# Fitting a minibinder to the strand and helix of a dehydrogenase subunit

How can a small protein cover an oily surface while also satisfying the charges and backbone groups around it? That is the problem posed by this site on NADH dehydrogenase [ubiquinone] 1 alpha subcomplex subunit 2, where a strand and a helix present hydrophobic, acidic and basic side chains close together.

Target sequence: MAAAAVVRGIGSNLSKHLREVRLHLCQRSAASQGTRDFIEQHYVTLKKANPEFPILIRECSGVQSTLWARYGFGKEHSVSLDNMNVDQVAKALESVVNAKP

Starting minibinder, 77 residues: GLFFIVLIEPDVPESEIEEKQEFKNPAEFLAFILRYSRTMAKVLKKIVKEKMRFSVERRRDEKTGDPYLVVEIEELQ

Structure prediction before any mutation:
């Protein structure tokens, strides 16, 4: 399973370059299904491995699925998660975790 | 202990009020969380047990003004 392997590979390294991750998603839309599934399946594993790292969940009606990555000095990136499946969401997270400044 | 953060939807009518509360049992805690995130309620339903302490604090993001919840679950013993 690609998502589970991706999460395992991240391990305790969320804070290597990142200061915060935010996941915005819609509670009902099909476009957010992969993001909802990712949270349901892997959020706890990530939190247990990174207990001090903030992973924020914003679940609202009428919003696009978005991954926000905050680095130091106010720098932020966003990545659309719309219509991604669980594996694609995991890879998007991995990408921002490993991004070189 | 598990540490979760759930953002409150921006159109909530209040209010910079910070408040903290604890829950006596998993059912009350889950009902509270469900008001804010169906997905997080599902996540937490899988892990909550009677031997846990549940606390929730409402905070406001200093930059955006958005209210959010800080949720903490501690295993007792």
């Amino acid at each position: 399973m690609a998502a589970a392997a991706v999460v395992r590979g991240i391990g305790s390294n969320l804070s290597k370059h990142l200061r915060e991750v935010r996941l915005h998603l819609c509670q009902r839309s099909a476009a957010s299904q992969g993001t909802r599934d990712f949270i349901e399946q892997h959020y706890v594993t990530l939190k247990k491995a990174n207990p001090e790292f903030p992973i924020l969940i914003r679940e609202c009606s009428g919003v696009q699925s978005t991954l926000w990555a905050r680095y130091g000095f106010g720098k932020e990136h966003s990545v659309s998660l719309d219509n991604m499946n669980v594996d694609q969401v995991a890879k998007a997270l991995e990408s921002v975790v490993n991004a070189k400044p | 202990g598990l540490f979760f953060i759930v953002l409150i939807e921006p159109d909530v009518p209040e209010s910079e009020i910070e408040e903290k509360q604890e829950f006596k049992n998993p059912a009350e805690f889950l009902a509270f969380i469900l008001r804010y995130s169906r997905t997080m309620a599902k996540v937490l339903k899988k892990i909550v047990k009677e031997k846990m302490r549940f606390s929730v604090e409402r905070r406001r993001d200093e930059k955006t003004g958005d209210p959010y919840l800080v949720v903490e679950i501690e295993e007792l013993q």

All structures here are computer models, and all binding effects are predicted from them rather than measured.

At the start, the binder's first strand pairs with the target's backbone at Ile57. Its second helix lies against target Ile39, Glu40 and Tyr43 and hydrogen-bonds to target Glu59. Each round makes one or more changes to the baseline, the best design so far. An arrow always marks a change in the binder.

## The fourth strand

Round 1 tries Asp66→Arg, replacing an aspartate that has no lasting contact with the target. In terms of predicted binding, the change is an improvement over the starting design, and it enters the baseline.

The new arginine sits near target Arg58, a like charge that does not explain the gain. However, the binder also shifts, bringing its Phe4, Val6 and Leu7 against target Lys47, Tyr43 and Pro54, respectively. The benefit may come from this reseating of the first strand.

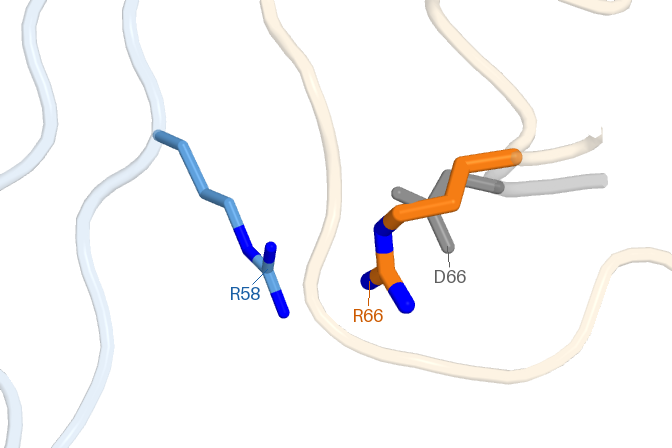
Asp66→Arg near target Arg58, with the old side chain in gray, the new one in orange and the target in blue. Dashes in these pictures mark polar contacts in a single prediction; the description keeps to bonds found in a majority of the models.

## The hydrophobic patch

Round 2 makes Met40→Ile in the second helix, where methionine rests against target Tyr43 and Ile57. The variant is predicted to engage the target far less strongly than the baseline does.

Isoleucine keeps the contact with target Ile57 but misses Tyr43, and the binder moves, taking its Val6 off that ring too. A shorter side chain that branches near the backbone probably cannot span the patch.

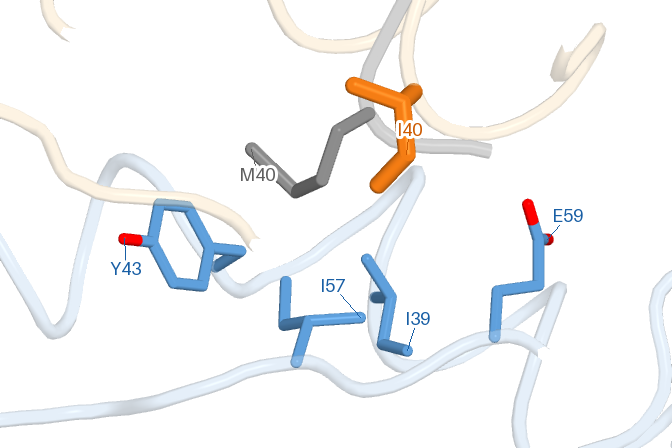
Met40→Ile with target Ile39, Tyr43, Ile57 and Glu59.

Round 3 replaces the same bridging methionine through Met40→Phe. Predicted affinity goes down.

The ring reaches target Tyr43 and Ile57 and adds Ile39, while a salt bridge between binder Lys63 and target Glu76 disappears. Better coverage may explain why phenylalanine costs less than isoleucine, but methionine's flexible chain seems to fit better than either.

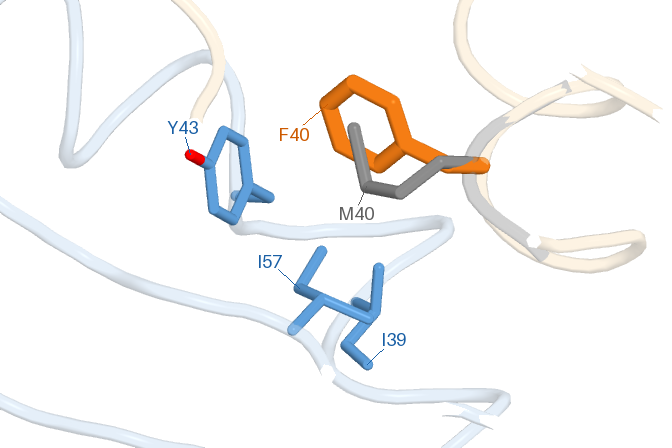
Met40→Phe with target Ile39, Tyr43 and Ile57.

## The first strand and its surroundings

Round 4 combines Phe4→Tyr, Ile8→Val and Arg38→His. Phe4 lies against target Val44 and Lys47, and Ile8 grazes target Ile57. Binder Arg38, near target Arg28, hydrogen-bonds through its backbone to target Glu59. Owing to these changes, the modelled complex weakens.

The histidine keeps that bond and meets target Gln27, and the valine remains marginal. The tyrosine only brushes target Tyr43 and Lys47, and binder Glu9 loses its backbone bond to target Ile57. A loosened first strand is a plausible cause, though no single change can be blamed.

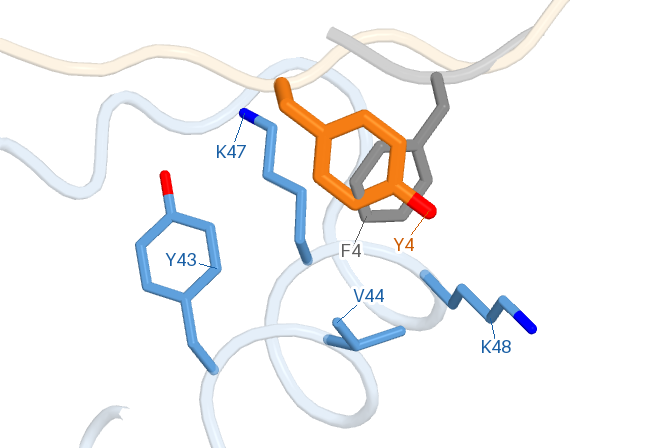
Phe4→Tyr with target Tyr43, Val44, Lys47 and Lys48, the old binder laid onto the new pose.

Round 5 brings Leu7→Val, Tyr36→Glu and Arg66→Gln. Leu7 covers target Pro54 and Leu56 and pairs with the backbone of target Ile57. Tyr36 skims target Glu59, and Arg66 neighbours target Arg58. This variant is one to drop, as it is predicted to bind worse.

Valine retains only the contact with target Leu56, and the other new residues hardly touch the target. Lost packing and strand pairing may account for the decline, along with the broken bridge from binder Lys63 to target Glu76.

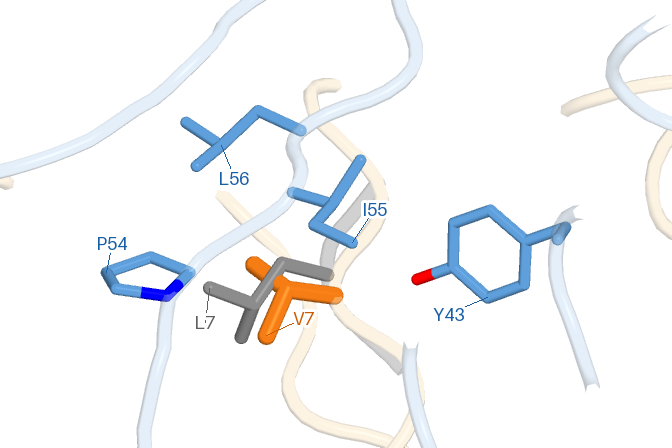
Leu7→Val with target Tyr43, Pro54, Ile55 and Leu56.

Round 6 tests Val6→Trp, at a valine that leans on target Tyr43. For predicted binding, this is a large step backward from the baseline.

Tryptophan settles on target Ile57 instead. The binder shifts, separating its Phe4 from target Val44, its Leu7 from target Pro54 and its Glu9 from the target backbone. The indole is probably too bulky for the strand to stay seated.

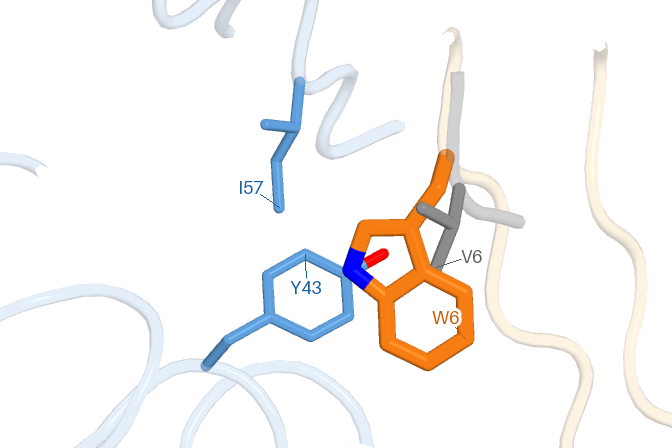
Val6→Trp with target Tyr43 and Ile57, the old binder superimposed on the new pose.

## Around target Arg58 and Glu59

Round 7 makes Glu9→Phe, Ser37→Asn and Thr39→Arg. Glu9 pairs with the backbone of target Ile57 and lies along target Arg58. Binder Ser37 and Thr39 both hydrogen-bond to target Glu59, and the threonine also touches target Ile39. The variant is expected to hold the target far less strongly than the baseline does.

Asparagine still bonds to target Glu59, but phenylalanine merely grazes it, and arginine leaves it to lie against the like-charged target Arg36. Binder Leu7 also loses its backbone pairing as the pose shifts. Disturbing strand and helix together likely explains the size of the loss.

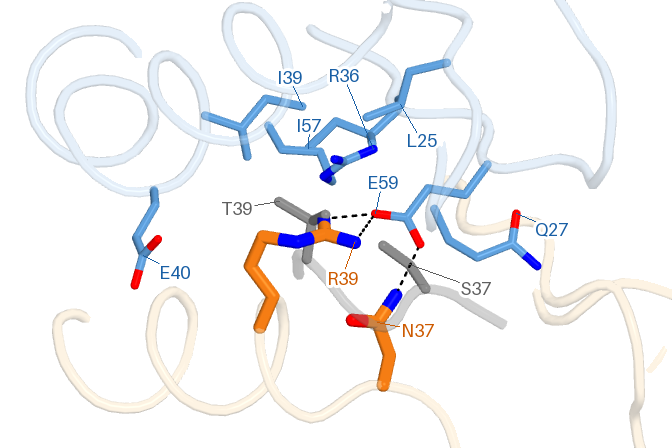
Thr39→Arg and Ser37→Asn among target residues including Arg36, Ile39, Glu40 and Glu59.

Round 8 joins Leu7→Ser, Glu9→Ile and Ser37→Glu. The leucine and glutamate both pair with the backbone of target Ile57, while the serine bonds to target Glu59. Predicted affinity falls sharply.

Binder Ser7 scarcely reaches the target, Ile9 makes no stable contact, and Glu37 meets target Ile57 while placing its negative charge beside target Glu59. The likely causes are a detached strand and repulsion between the acids.

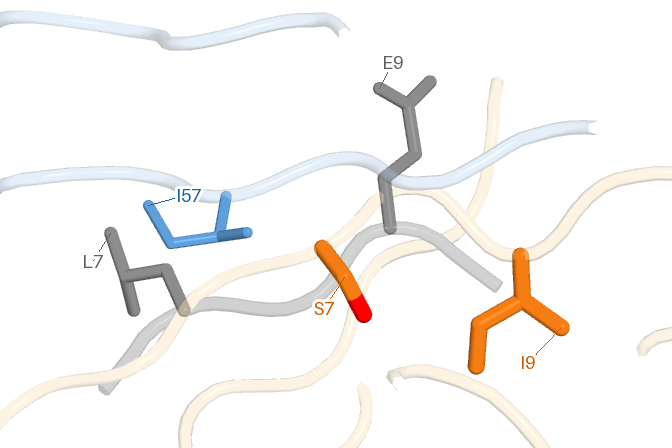
Leu7→Ser and Glu9→Ile with target Ile57, the old binder overlaid on the new pose.

Round 9 tries Thr39→Asn alone. The threonine touches target Ile39 and holds target Glu59 with both backbone and side chain. With this change, the complex is predicted to weaken greatly.

Asparagine keeps a side-chain bond to target Glu59 but loses the backbone one, and it rests on target Arg36 as the binder shifts. Threonine probably suits the start of this helix because its hydroxyl and backbone amide can share a carboxylate while its methyl faces a nonpolar neighbour.

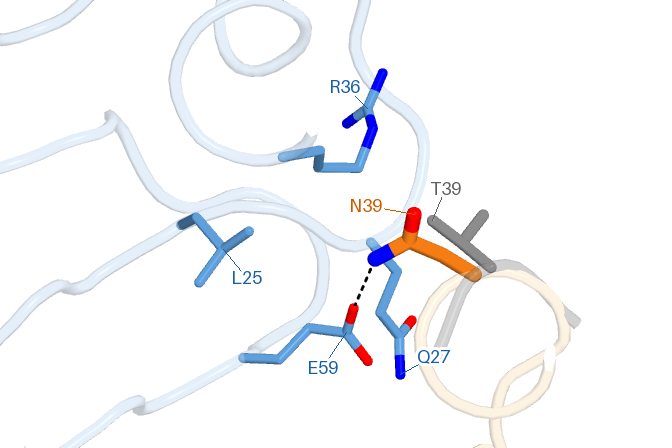
Thr39→Asn with target Leu25, Gln27, Arg36 and Glu59, the old binder laid onto the new pose.

Round 10 makes Glu9→Pro, where glutamate pairs with target Ile57 and flanks target Arg58. The variant is dropped, with far worse predicted binding.

Proline finds no lasting contact, and binder Phe4, Val6 and Leu7 each lose packing in a shifted pose. Proline has no amide hydrogen and fits poorly in strands, which may compound the loss of the glutamate side chain.

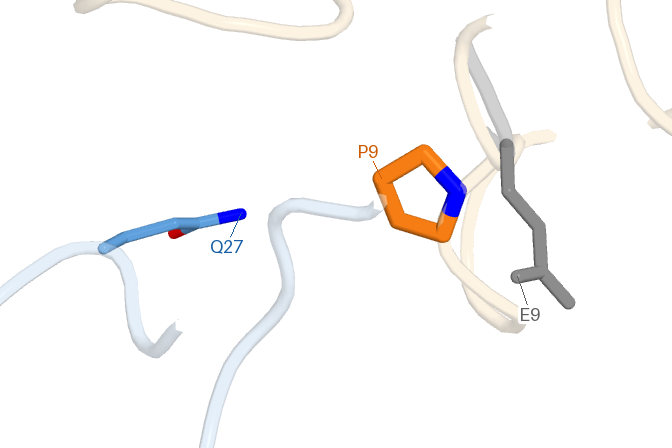
Glu9→Pro with target Gln27, the old binder superimposed on the new pose.

Round 11 combines Leu7→Val, Ser37→Lys and Lys42→Arg. Leu7 covers target Pro54 and Leu56, Ser37 bonds to target Glu59, and Lys42 forms a salt bridge with target Glu40. In terms of computed binding, the set is a long step backward from the baseline.

Arginine preserves the bridge. Valine again gives up target Pro54 and the backbone pairing, while the new lysine bonds to the backbone of target Glu59. Salt bridges to target Arg58 and Glu76 also vanish. The contacts point toward binder positions 7 and 37, without separating their effects.

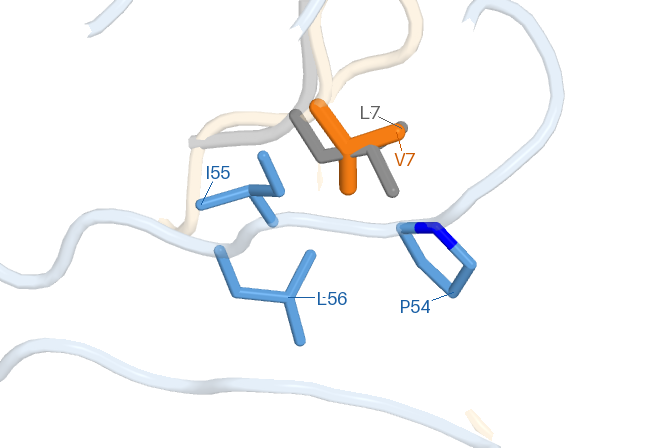
Leu7→Val with target Pro54, Ile55 and Leu56.

Round 12 tests Ser37→Arg, replacing the loop hydroxyl that bonds to target Glu59. In the model, this variant engages the target much less strongly than the baseline does.

Despite its opposite charge, arginine only brushes target Glu59. Binder Asp11 loses its bridge to target Arg58, and binder Lys63 leaves target Arg70 and Glu76. A small, well-placed hydrogen-bond donor appears to matter more here than charge.

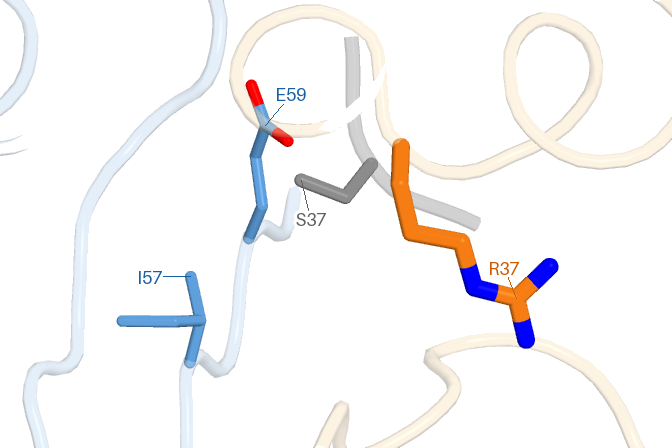
Ser37→Arg with target Ile57 and Glu59.

## Across the core and charged rim

Round 13 makes Arg66→Lys at the arginine near target Arg58. Predicted affinity declines.

Lysine has no persistent partner, and binder Lys63 again parts from target Arg70 and Glu76. Positive charge alone seems insufficient at position 66, although the direct contacts do not reveal why arginine is preferred.

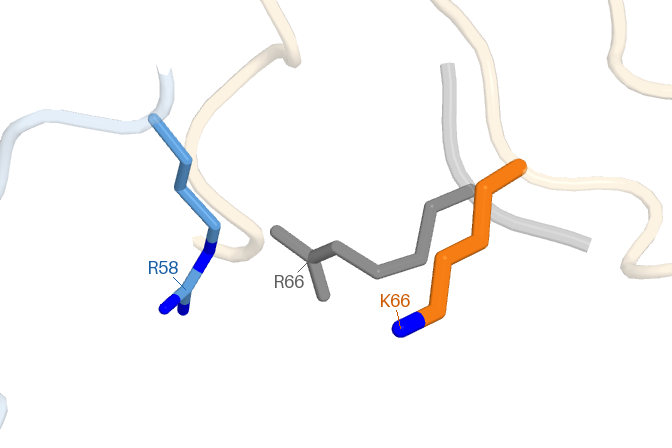
Arg66→Lys with target Arg58.

Round 14 brings Glu9→Gly, Val43→Ser and Asp61→Thr. Glu9 pairs with target Ile57, Val43 sits against target Ile39 and Glu40, and Asp61 lies near the like-charged target Glu20. Owing to the combination, the predicted complex weakens markedly.

Glycine loses the pairing, threonine makes no regular contact, and the binder shifts. Serine stays against target Glu40 but trades packing on target Ile39 for a bond to its backbone. A floppier strand and less hydrophobic cover probably outweigh any relief of repulsion.

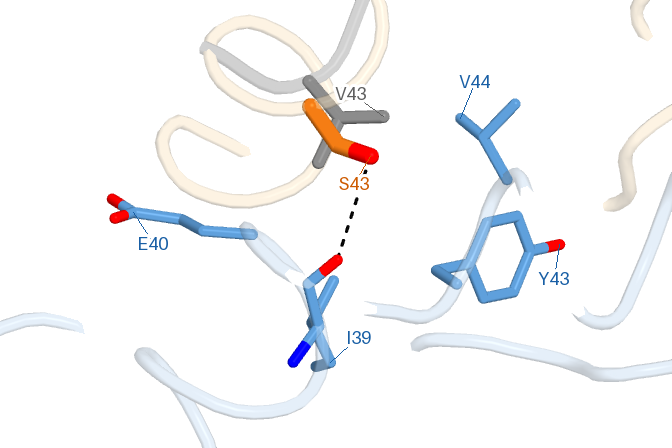
Val43→Ser with target Ile39, Glu40, Tyr43 and Val44.

Round 15 tries Glu9→Asn, again at the residue adjoining target Ile57 and Arg58. This variant is set aside, since it is expected to bind far worse.

Asparagine holds no steady contact, and the binder adopts a different pose. Unlike proline, asparagine has a backbone amide hydrogen, so the result suggests that glutamate's side chain matters, perhaps through its length and charge beside target Arg58.

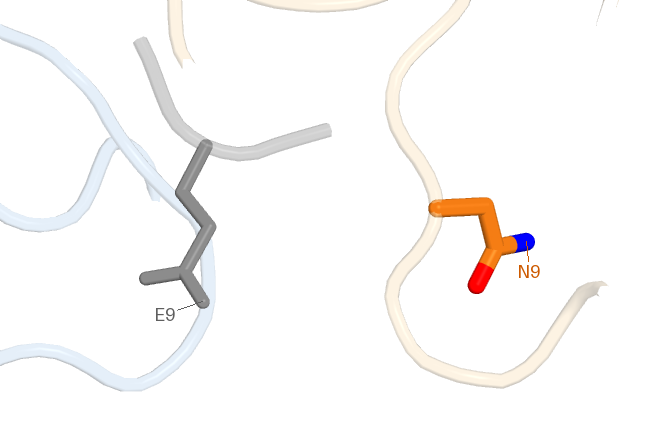
Glu9→Asn, with the old binder overlaid on the new pose and no target residue close enough to draw.

Round 16 makes Leu7→Tyr, Ile8→Tyr and Lys63→Glu. Leu7 rests on target Pro54 and Leu56, Ile8 skims target Ile57, and Lys63 lies against target Arg70 while bridging to target Glu76. For predicted binding, this is a step backward from the baseline.

The new glutamate forms salt bridges with target Arg19 and Arg70, but neither tyrosine packs firmly, and binder Glu9 loses its backbone pairing as the pose shifts. New charge pairs at the rim apparently cannot make up for a poorly seated strand.

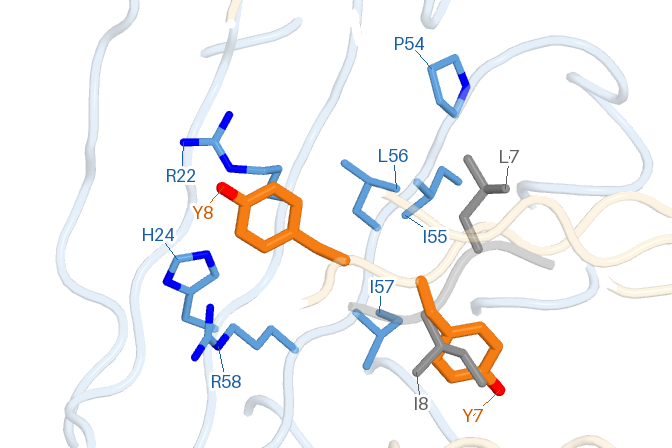
Leu7→Tyr and Ile8→Tyr among target residues including Pro54, Leu56, Ile57 and Arg58.

Round 17 isolates Thr39→Arg, at the threonine that touches target Ile39 and bonds to target Glu59. The variant is computed to engage the target far less strongly than the baseline does.

Arginine bridges to target Glu40 and Glu59 and bonds to the backbone of target Gln27, but it does so in a different pose and beside target Arg36. As with asparagine, the likely cost is the loss of threonine's compact fit.

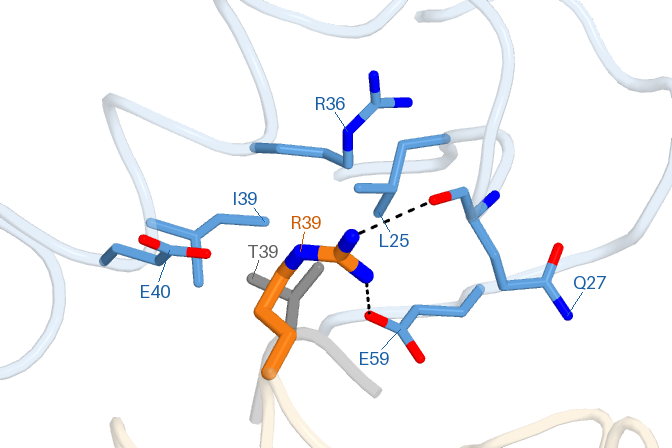
Thr39→Arg among target residues including Gln27, Arg36, Glu40 and Glu59.

Round 18 combines Arg38→Pro, Lys42→Arg and Lys63→Arg. Arg38 sits near target Arg28 and bonds through its backbone to target Glu59, while the lysines bridge to target Glu40 and Glu76, respectively. Predicted affinity goes up, and all three changes enter the baseline.

Proline gives up the backbone bond but nestles against target Gln27 and Glu59. Binder Arg42 keeps its bridge and adds packing on target Glu40, and binder Arg63 bridges to both target Glu20 and Glu76, though each also has target arginines nearby. Proline may steady the start of the helix, and the broad guanidinium groups may engage the acids better. The credit belongs to the set.

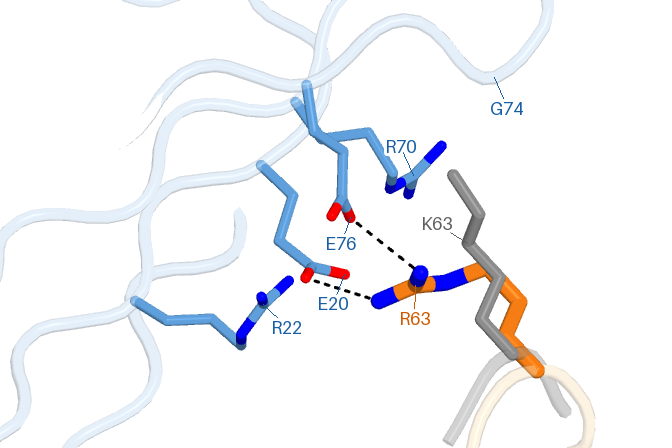
Lys63→Arg with target Glu20, Arg22, Arg70, Gly74 and Glu76.

Round 19 applies Leu7→Val, Ile47→Ala and Arg66→Glu to the new baseline. Leu7 covers target Pro54 and Leu56, binder Ile47 has no stable target contact, and Arg66 neighbours target Arg58. Through these changes, the modelled complex weakens greatly.

Valine keeps the backbone pairing this time but exchanges target Pro54 for Arg58. Alanine stays out of contact, and glutamate gains a salt bridge with target Arg58. These contacts do not readily explain so large a loss, although round 1 also favors arginine over an acid at position 66.

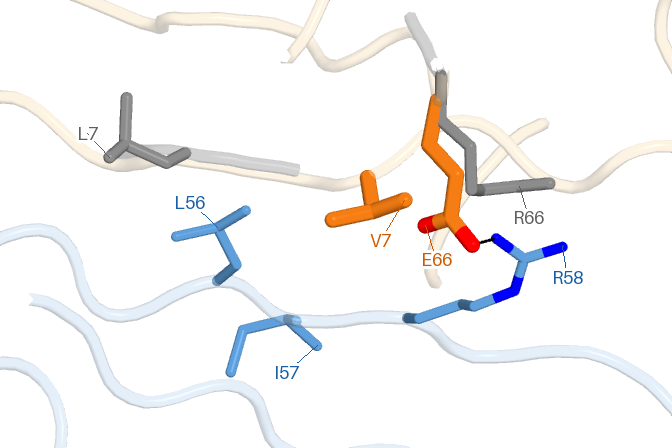
Leu7→Val and Arg66→Glu with target Leu56, Ile57 and Arg58, the old binder laid onto the new pose.

## The whole interface

The highest-ranked design is that of round 18, carrying Arg38→Pro, Lys42→Arg, Lys63→Arg and Asp66→Arg. It is predicted to bind far better than the start, and its interface is modelled with confidence.

Final sequence: GLFFIVLIEPDVPESEIEEKQEFKNPAEFLAFILRYSPTMARVLKKIVKEKMRFSVERRRDERTGRPYLVVEIEELQ

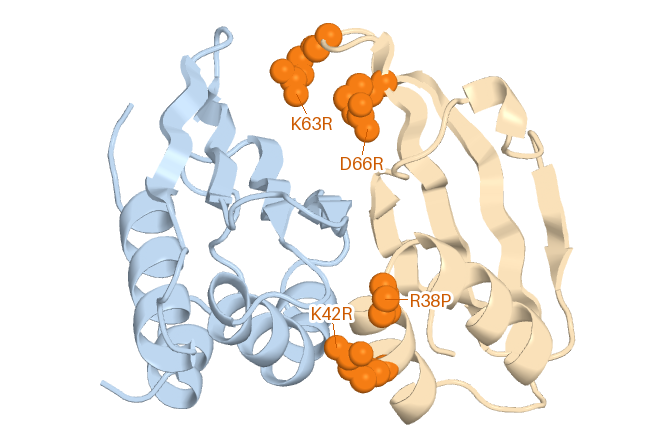
The final complex, with the target in pale blue, the binder in pale orange and side chains that differ from the start as orange spheres.

The predictions favor a binder whose first strand stays paired with target Ile57, with binder Leu7 covering target Pro54 and Leu56 and binder Glu9 alongside target Arg58. They prefer valine to bulky tryptophan at position 6. Binder Phe4 and Leu7 supply hydrophobic packing, though both are varied only alongside other changes.

In and beside the second helix, they favor the binder's small hydroxyl residues Ser37 and Thr39 at target Glu59, and its flexible Met40 across target Tyr43 and Ile57, with nonpolar binder Val43 nearby. Binder Pro38, Arg42 and Arg63 are favored as a group, and Arg66 on its own. The predictions disfavor replacing binder Glu9, putting a branched or aromatic side chain at position 40, crowding target Glu59 with long charged side chains, and gaining a salt bridge at the expense of the strand's fit.